The binder covers a stretch of β-sheet and its bordering loops on a bacterial VOC family protein. Aromatic and aliphatic side chains form the middle of this surface, with lysines and polar groups around them. All structures and outcomes here are predictions, and none rests on a binding measurement.

Target sequence: MSALTQGTHHIGLTVSMLEESTAFFTQILGWKEVFRKPSYPAVFVSDGSIMLTLWQVKSNHRMEFDRRSNVGLHHLALGVANEETLQQIHQKIADSGLRIEFPPEDVGDGPSKHMMCYEPSGIRVEFLCKGN

Starting binder: MSEDNRIALRILLRYAETIIQELIGAEEDRAAKRGKKLTKEDKARLRAEFKQEIREYAEKNLLQ

Modelled complex:
């Protein structure tokens, strides 16, 4: 039996720094803002392949992102076309001052390469490509 | 209209129904906090409102 689903349609993320998290996707990664609802507030962004819905947390009793103690998202992995693009993303993130967990390195013995960082709301984000 | 705006508009149109349902879901959460449940009539009214908001967003931000 083949898988009954056809990939990810969209993902909703609760974020603590809505405008900064939006800019991470739109200004660093080149995603498009496709809609926003100021009253919630929420912003909707896409790279053409999936949509993320970003929702500003409003509670005073919020939990920070913590892959080790919170059930939920461990990380978000985004595919990138090649190693050149991965290095370009790394440089843009480094220039922005965002926290980098590790810079581009081999996945195991290769040939895939990846890196890991944290977007402004603290969500763990991976970028991964096949190596050359 | 810029190439970036043309791409964003096409994506918005692809996801328009999903965005409407996400917004209705948010309104359901708000109603539930007040001990209320949205009726079918409420959801139909909200759907029409959110469709209009999507059109206005596109006109203001993407079609210029």
């Amino acid at each position: 039996m083949s898988a009954l689903t056809q990939g990810t349609h969209h993902i909703g993320l609760t974020v603590s720094m809505l405008e900064e998290s939006t800019a991470f996707f739109t200004q660093i990664l080149g995603w498009k803002e496709v809609f926003r609802k100021p009253s919630y507030p929420a912003v909707f962004v896409s790279d053409g392949s999936i949509m993320l819905t970003l929702w500003q947390v409003k509670s005073n009793h919020r939990m920070e992102f913590d892959r080790r103690s919170n059930v939920g998202l461990h990380h978000l992995a985004l595919g990138v076309a090649n190693e050149e693009t991965l290095q370009q993303i790394h440089q843009k993130i480094a220039d922005s001052g965002l926290r980098i967990e590790f810079p581009p390195e081999d996945v195991g013995d290769g040939p895939s390469k990846h890196m890991m960082c944290y977007e402004p709301s603290g969500i763990r984000v991976e970028f991964l490509c096949k190596g050359n | 209209m810029s190439e970036d705006n043309r791409i964003a508009l096409r994506i918005l149109l692809r996801y328009a129904e999903t965005i409407i349902q996400e917004l209705i879901g948010a309104e359901e959460d708000r109603a539930a906090k007040r001990g209320k449940k949205l009726t079918k009539e409420d959801k139909a009214r909200l759907r029409a409102e959110f469709k209009q908001e999507i059109r206005e967003y596109a006109e203001k931000n993407l079609l210029q």

The binder is a 64-residue miniprotein. Its first helix runs across the target from K32, past F35, F44 and M51, to Y40 and W55, while its second helix meets the strand from E33 to K37. Each trial modifies the reference, the best design so far, which is initially the starting binder. Replacements always refer to binder residues.

## Trial 1: I54M

For the I54M variant, we'd expect binding on par with the reference's. In the second helix, methionine touches the target's F35 just as isoleucine does, suggesting that either hydrophobic shape serves. I54 stays.

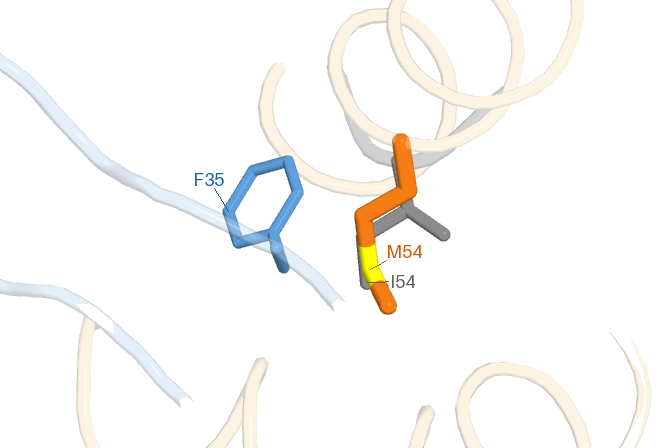
I54M beside F35, with the old side chain in gray, the new one in orange and target residues in blue. In every panel, a dashed line is a polar contact in that particular model; the description keeps to bonds found in a majority of the models.

## Trial 2: Y57N

Predicted affinity decreases following Y57N. The second-helix tyrosine hydrogen-bonds to the target's E33 and lies against V34 and F35, whereas the shorter asparagine reaches only F35. The binder's D4 and A8 also lose close contact with the target's K32, so the tyrosine may help seat both helices.

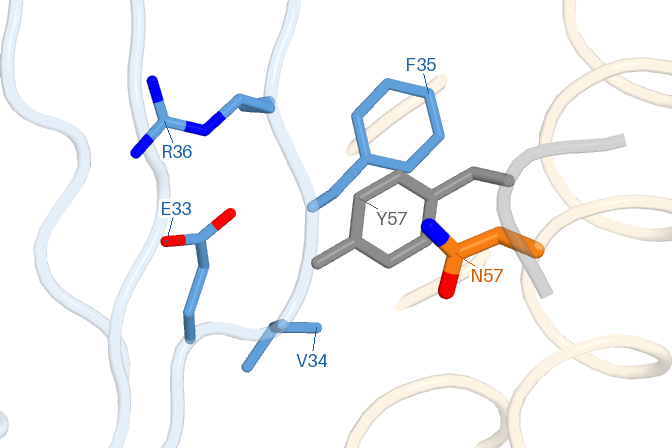
Y57N with target residues E33, V34, F35 and R36.

## Trial 3: E22H and R30L

Against the target, the E22H/R30L variant is predicted to perform worse than the reference. In the first helix, histidine keeps the glutamate's hydrogen bond to the target's H10 and its contact with W55. Leucine, like arginine, touches the target's Y40. These contacts explain little, and neither replacement can be singled out.

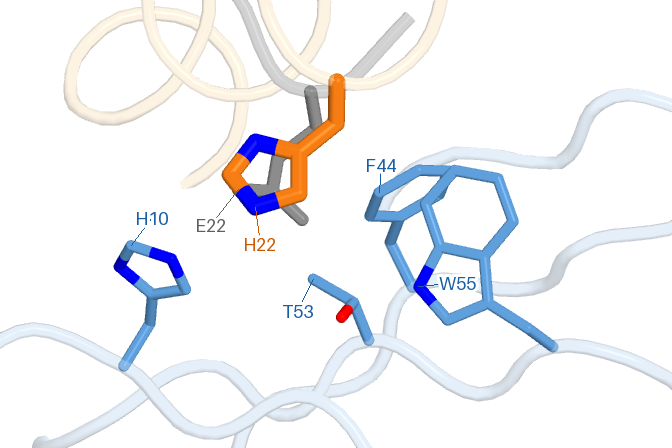
E22H with target residues H10, F44, T53 and W55.

## Trial 4: L23V

For modelled binding, L23V is neutral. This first-helix leucine nestles among the target's F35, K37 and Y40. Valine gives up F35 but keeps the others, along with a backbone hydrogen bond to Y40. A smaller hydrophobic group seems tolerable, though L23 stays.

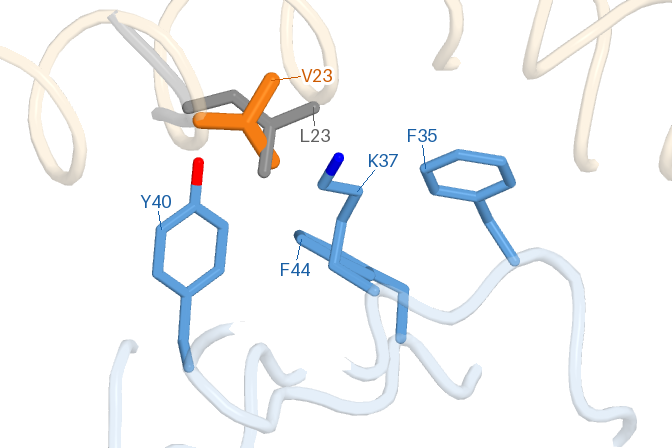
L23V with target residues F35, K37, Y40 and F44.

## Trial 5: I19M

With I19M, we'd expect weaker binding than the reference's. Both side chains sit against the target's F35, F44 and M51, in the hydrophobic middle of the site. Unchanged partners leave the loss unexplained, although branched isoleucine may fit more snugly than flexible methionine.

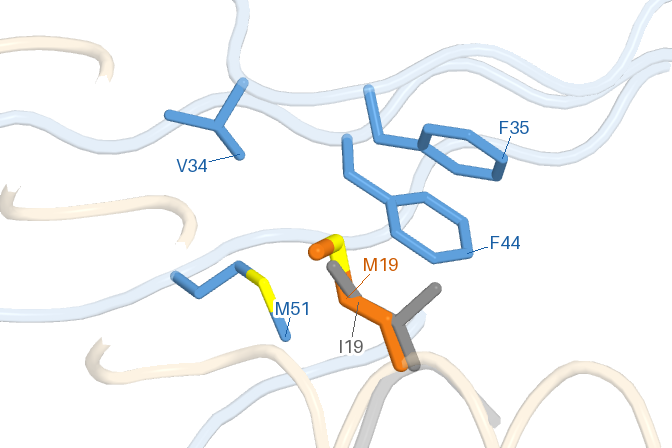
I19M with target residues V34, F35, F44 and M51.

## Trial 6: R14Y and L23Y

Computed affinity decreases sharply following R14Y and L23Y. In the reference, R14 hydrogen-bonds to the backbone of the target's G48, and L23 lies among F35, K37 and Y40. The variant has no reliably placed complex, so its contacts cannot be read. Crowding at position 23 is plausible, but either tyrosine could be responsible.

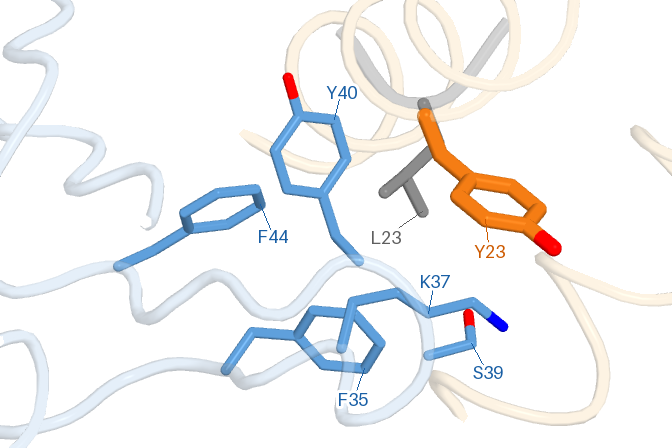
L23Y with target residues F35, K37, S39, Y40 and F44.

## Trial 7: R14K

The R14K variant is predicted to perform better than the reference. Lysine preserves both the positive charge and the hydrogen bond to the backbone of the target's G48, so the contacts do not reveal why. Its smaller tip may suit this loop. The variant becomes the reference.

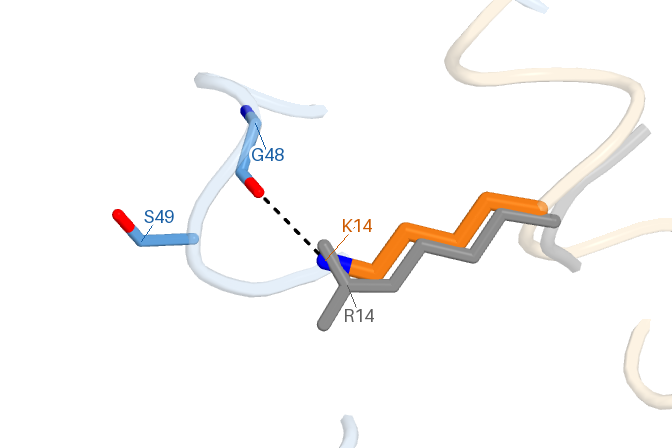
R14K beside target residues G48 and S49.

## Trial 8: K14L and A26Y

Together, K14L and A26Y are neutral for predicted binding. Leucine loses the bond to the target's G48 and finds no lasting partner. Tyrosine touches the target's Y40 and W55, as alanine does, while the binder's R30 loses contact with Y40. The effects could be small or could cancel. K14 and A26 stay.

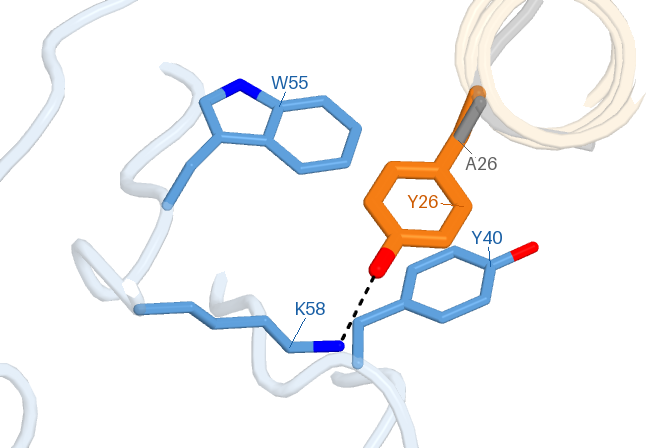
A26Y with target residues Y40, W55 and K58.

## Trial 9: L23E

For the L23E variant, we'd expect far weaker binding than the reference's. Glutamate forms a salt bridge with the target's K37 and still touches F35, but loses leucine's nonpolar contacts with K37, Y40 and F44. The ion pair probably cannot repay the cost of drawing a charge out of water into aromatic surroundings.

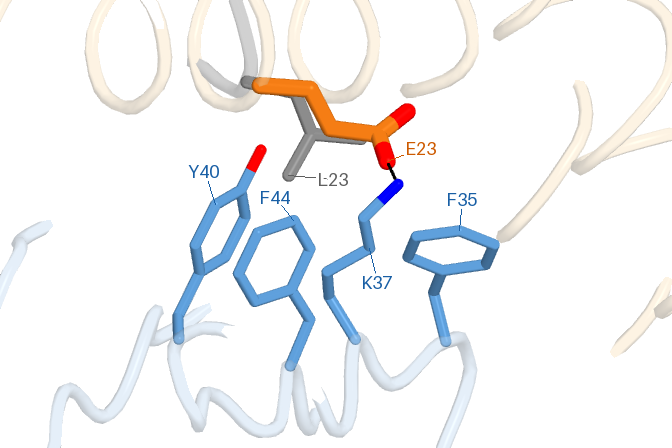
L23E with target residues F35, K37, Y40 and F44.

## Trial 10: I19M and A26V

Predicted affinity decreases following I19M and A26V. Methionine again keeps the target's F35, F44 and M51 as partners, and valine keeps Y40 and W55, though the binder's L23 loses touch with F44. Since I19M alone is unfavorable in trial 5, it may account for the decline; valine's share is unknown.

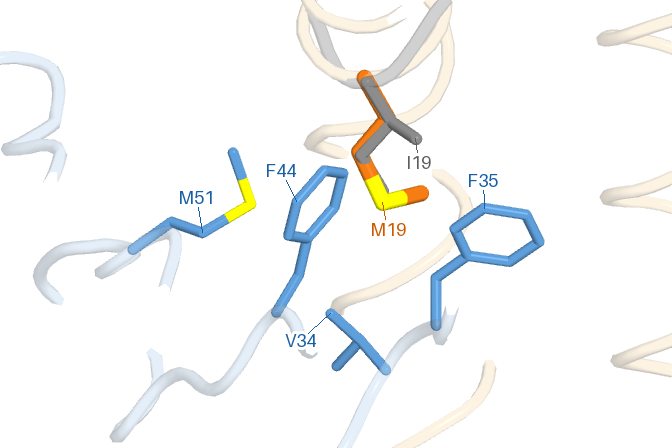
I19M with target residues V34, F35, F44 and M51.

## Trial 11: L12Y

In the prediction, the L12Y variant performs on par with the reference. Leucine rests on the target's V34, whereas tyrosine makes no persistent contact. The binder's D4 and I7 lose close contact with K32, while its Y15 gains the target's S46 and a hydrogen bond to the I50 backbone. These changes may offset one another. L12 stays.

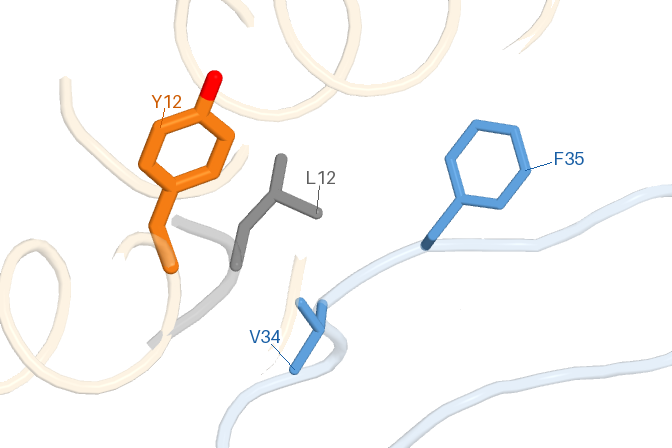
L12Y beside target residues V34 and F35.

## Trial 12: L12V and E53V

For modelled binding, L12V with E53V is strongly detrimental. V12 retains contact with the target's V34. In the second helix, V53 touches the target's F35 but forfeits the glutamate's salt bridge to K37. That lost pairing is a likely contributor, though this trial cannot separate the replacements.

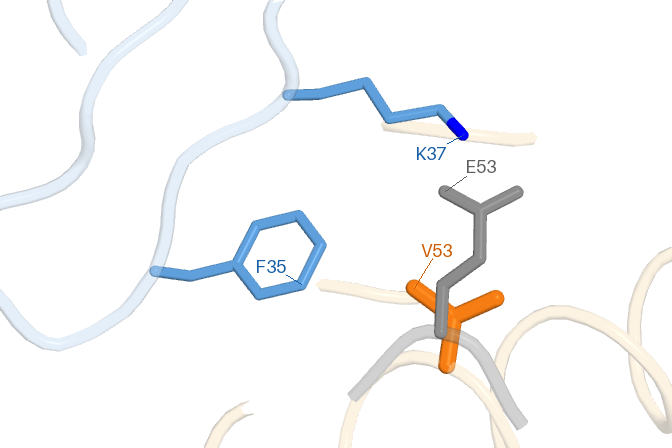
E53V with target residues F35 and K37.

## Trial 13: E27W and Y57L

With E27W and Y57L, we'd expect weaker binding than the reference's. Tryptophan trades the glutamate's hydrogen bond to the target's Y40 for contact with K37. Leucine keeps F35 but loses the target's E33, V34 and R36. As in trial 2, the binder's D4 and A8 slip from K32, hinting that the missing tyrosine matters, although W27 may also contribute.

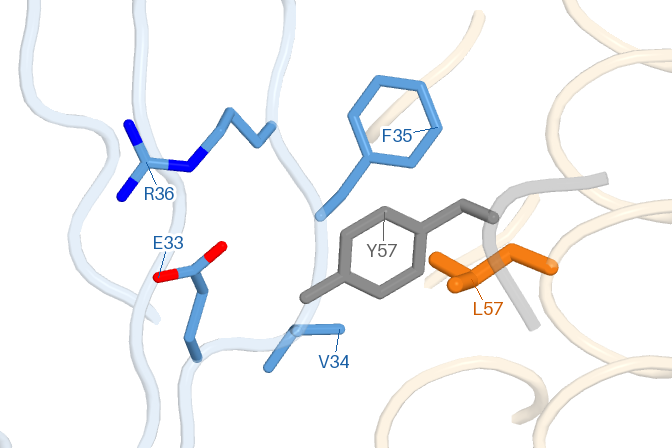
Y57L with target residues E33, V34, F35 and R36.

## Trial 14: I11D and Y15F

Computed affinity increases following I11D and Y15F. In the first helix, aspartate gives up isoleucine's contacts with the target's K32 and V34 but hydrogen-bonds to S46 and the G48 backbone. Phenylalanine loses the tyrosine's bond to the target's M51 backbone, stays against H9, I50 and M51, and adds S46.

A carboxylate can accept hydrogen bonds from a serine hydroxyl and a backbone amide, which may suit the entrance to this loop. The gain belongs to the pair, and both enter the reference.

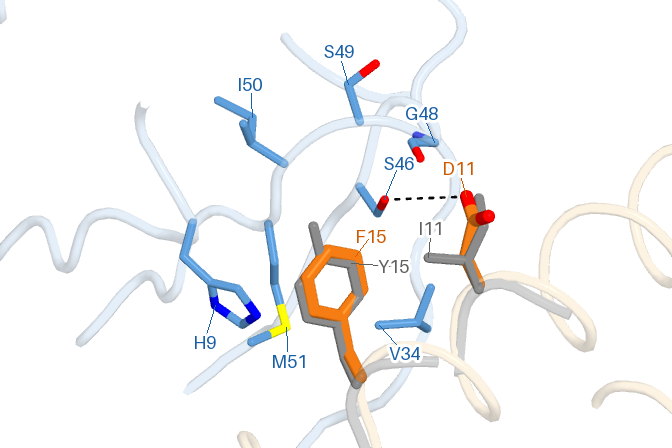
I11D and Y15F with target residues H9, V34, S46, G48, S49, I50 and M51.

## Trial 15: L12Y and E53D

The L12Y/E53D variant is predicted to perform far worse than the reference. Tyrosine only grazes the target's V34. Aspartate keeps the salt bridge to K37, but its shorter side chain touches F35 instead of lying along the lysine. L12Y is neutral on an earlier reference, so suspicion falls on E53D, with the caveat that neighboring binder positions 11 and 15 have since changed. Charge alone seems insufficient at position 53.

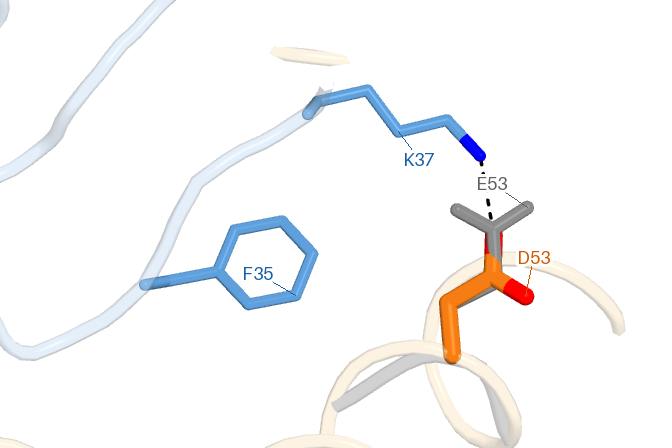
E53D with target residues F35 and K37.

## Trial 16: L12Q

For predicted binding, L12Q is beneficial. Glutamine keeps leucine's contact with the target's V34 and adds a hydrogen bond to that residue's backbone, probably satisfying an exposed polar group on the strand. The binder's E53 and Y57 also gain close contact with the target's F35 and E33, respectively. Q12 is carried forward.

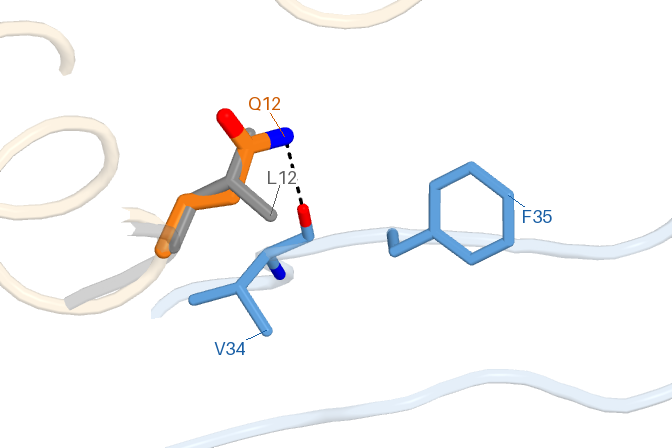
L12Q beside target residues V34 and F35.

## What the target wants

The best design combines I11D, Q12 from the L12Q replacement, R14K and Y15F. It is predicted to bind far better than the starting binder, with a confidently modelled interface.

Final binder: MSEDNRIALRDQLKFAETIIQELIGAEEDRAAKRGKKLTKEDKARLRAEFKQEIREYAEKNLLQ

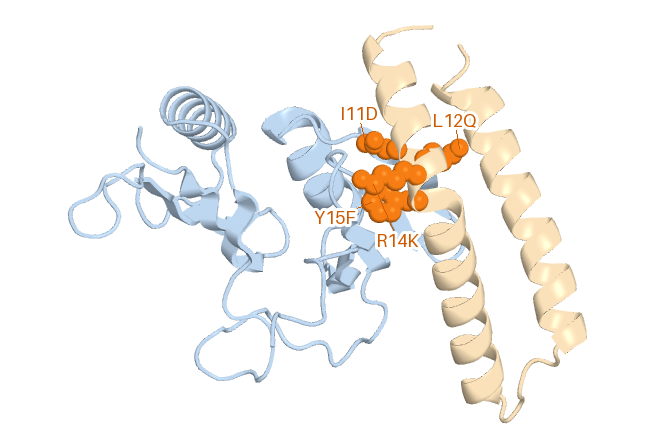
The final complex, with the target in pale blue, the binder in pale orange and side chains that differ from the start as orange spheres.

The predictions favor a hydrophobic center: isoleucine at binder position 19 against the target's F35, F44 and M51, and leucine or valine at 23 beside Y40. Position 54 accepts isoleucine or methionine against F35.

Toward the start of the first helix, they favor polar side chains that reach the target's backbone: glutamine at 12 for V34, lysine at 14 for G48, and aspartate at 11 for S46 and G48, the last tested only alongside phenylalanine at 15. In the second helix, they support tyrosine at 57 spanning the target's E33 to R36 and, less directly, glutamate at 53 paired with K37. The binder's E22 and E27 retain hydrogen bonds to the target's H10 and Y40, though neither is tested alone.

The predictions argue against methionine at 19, a negative charge at 23 and smaller side chains at 57. Tyrosine at 23 and shorter side chains at 53 also look risky, on the evidence of paired replacements only.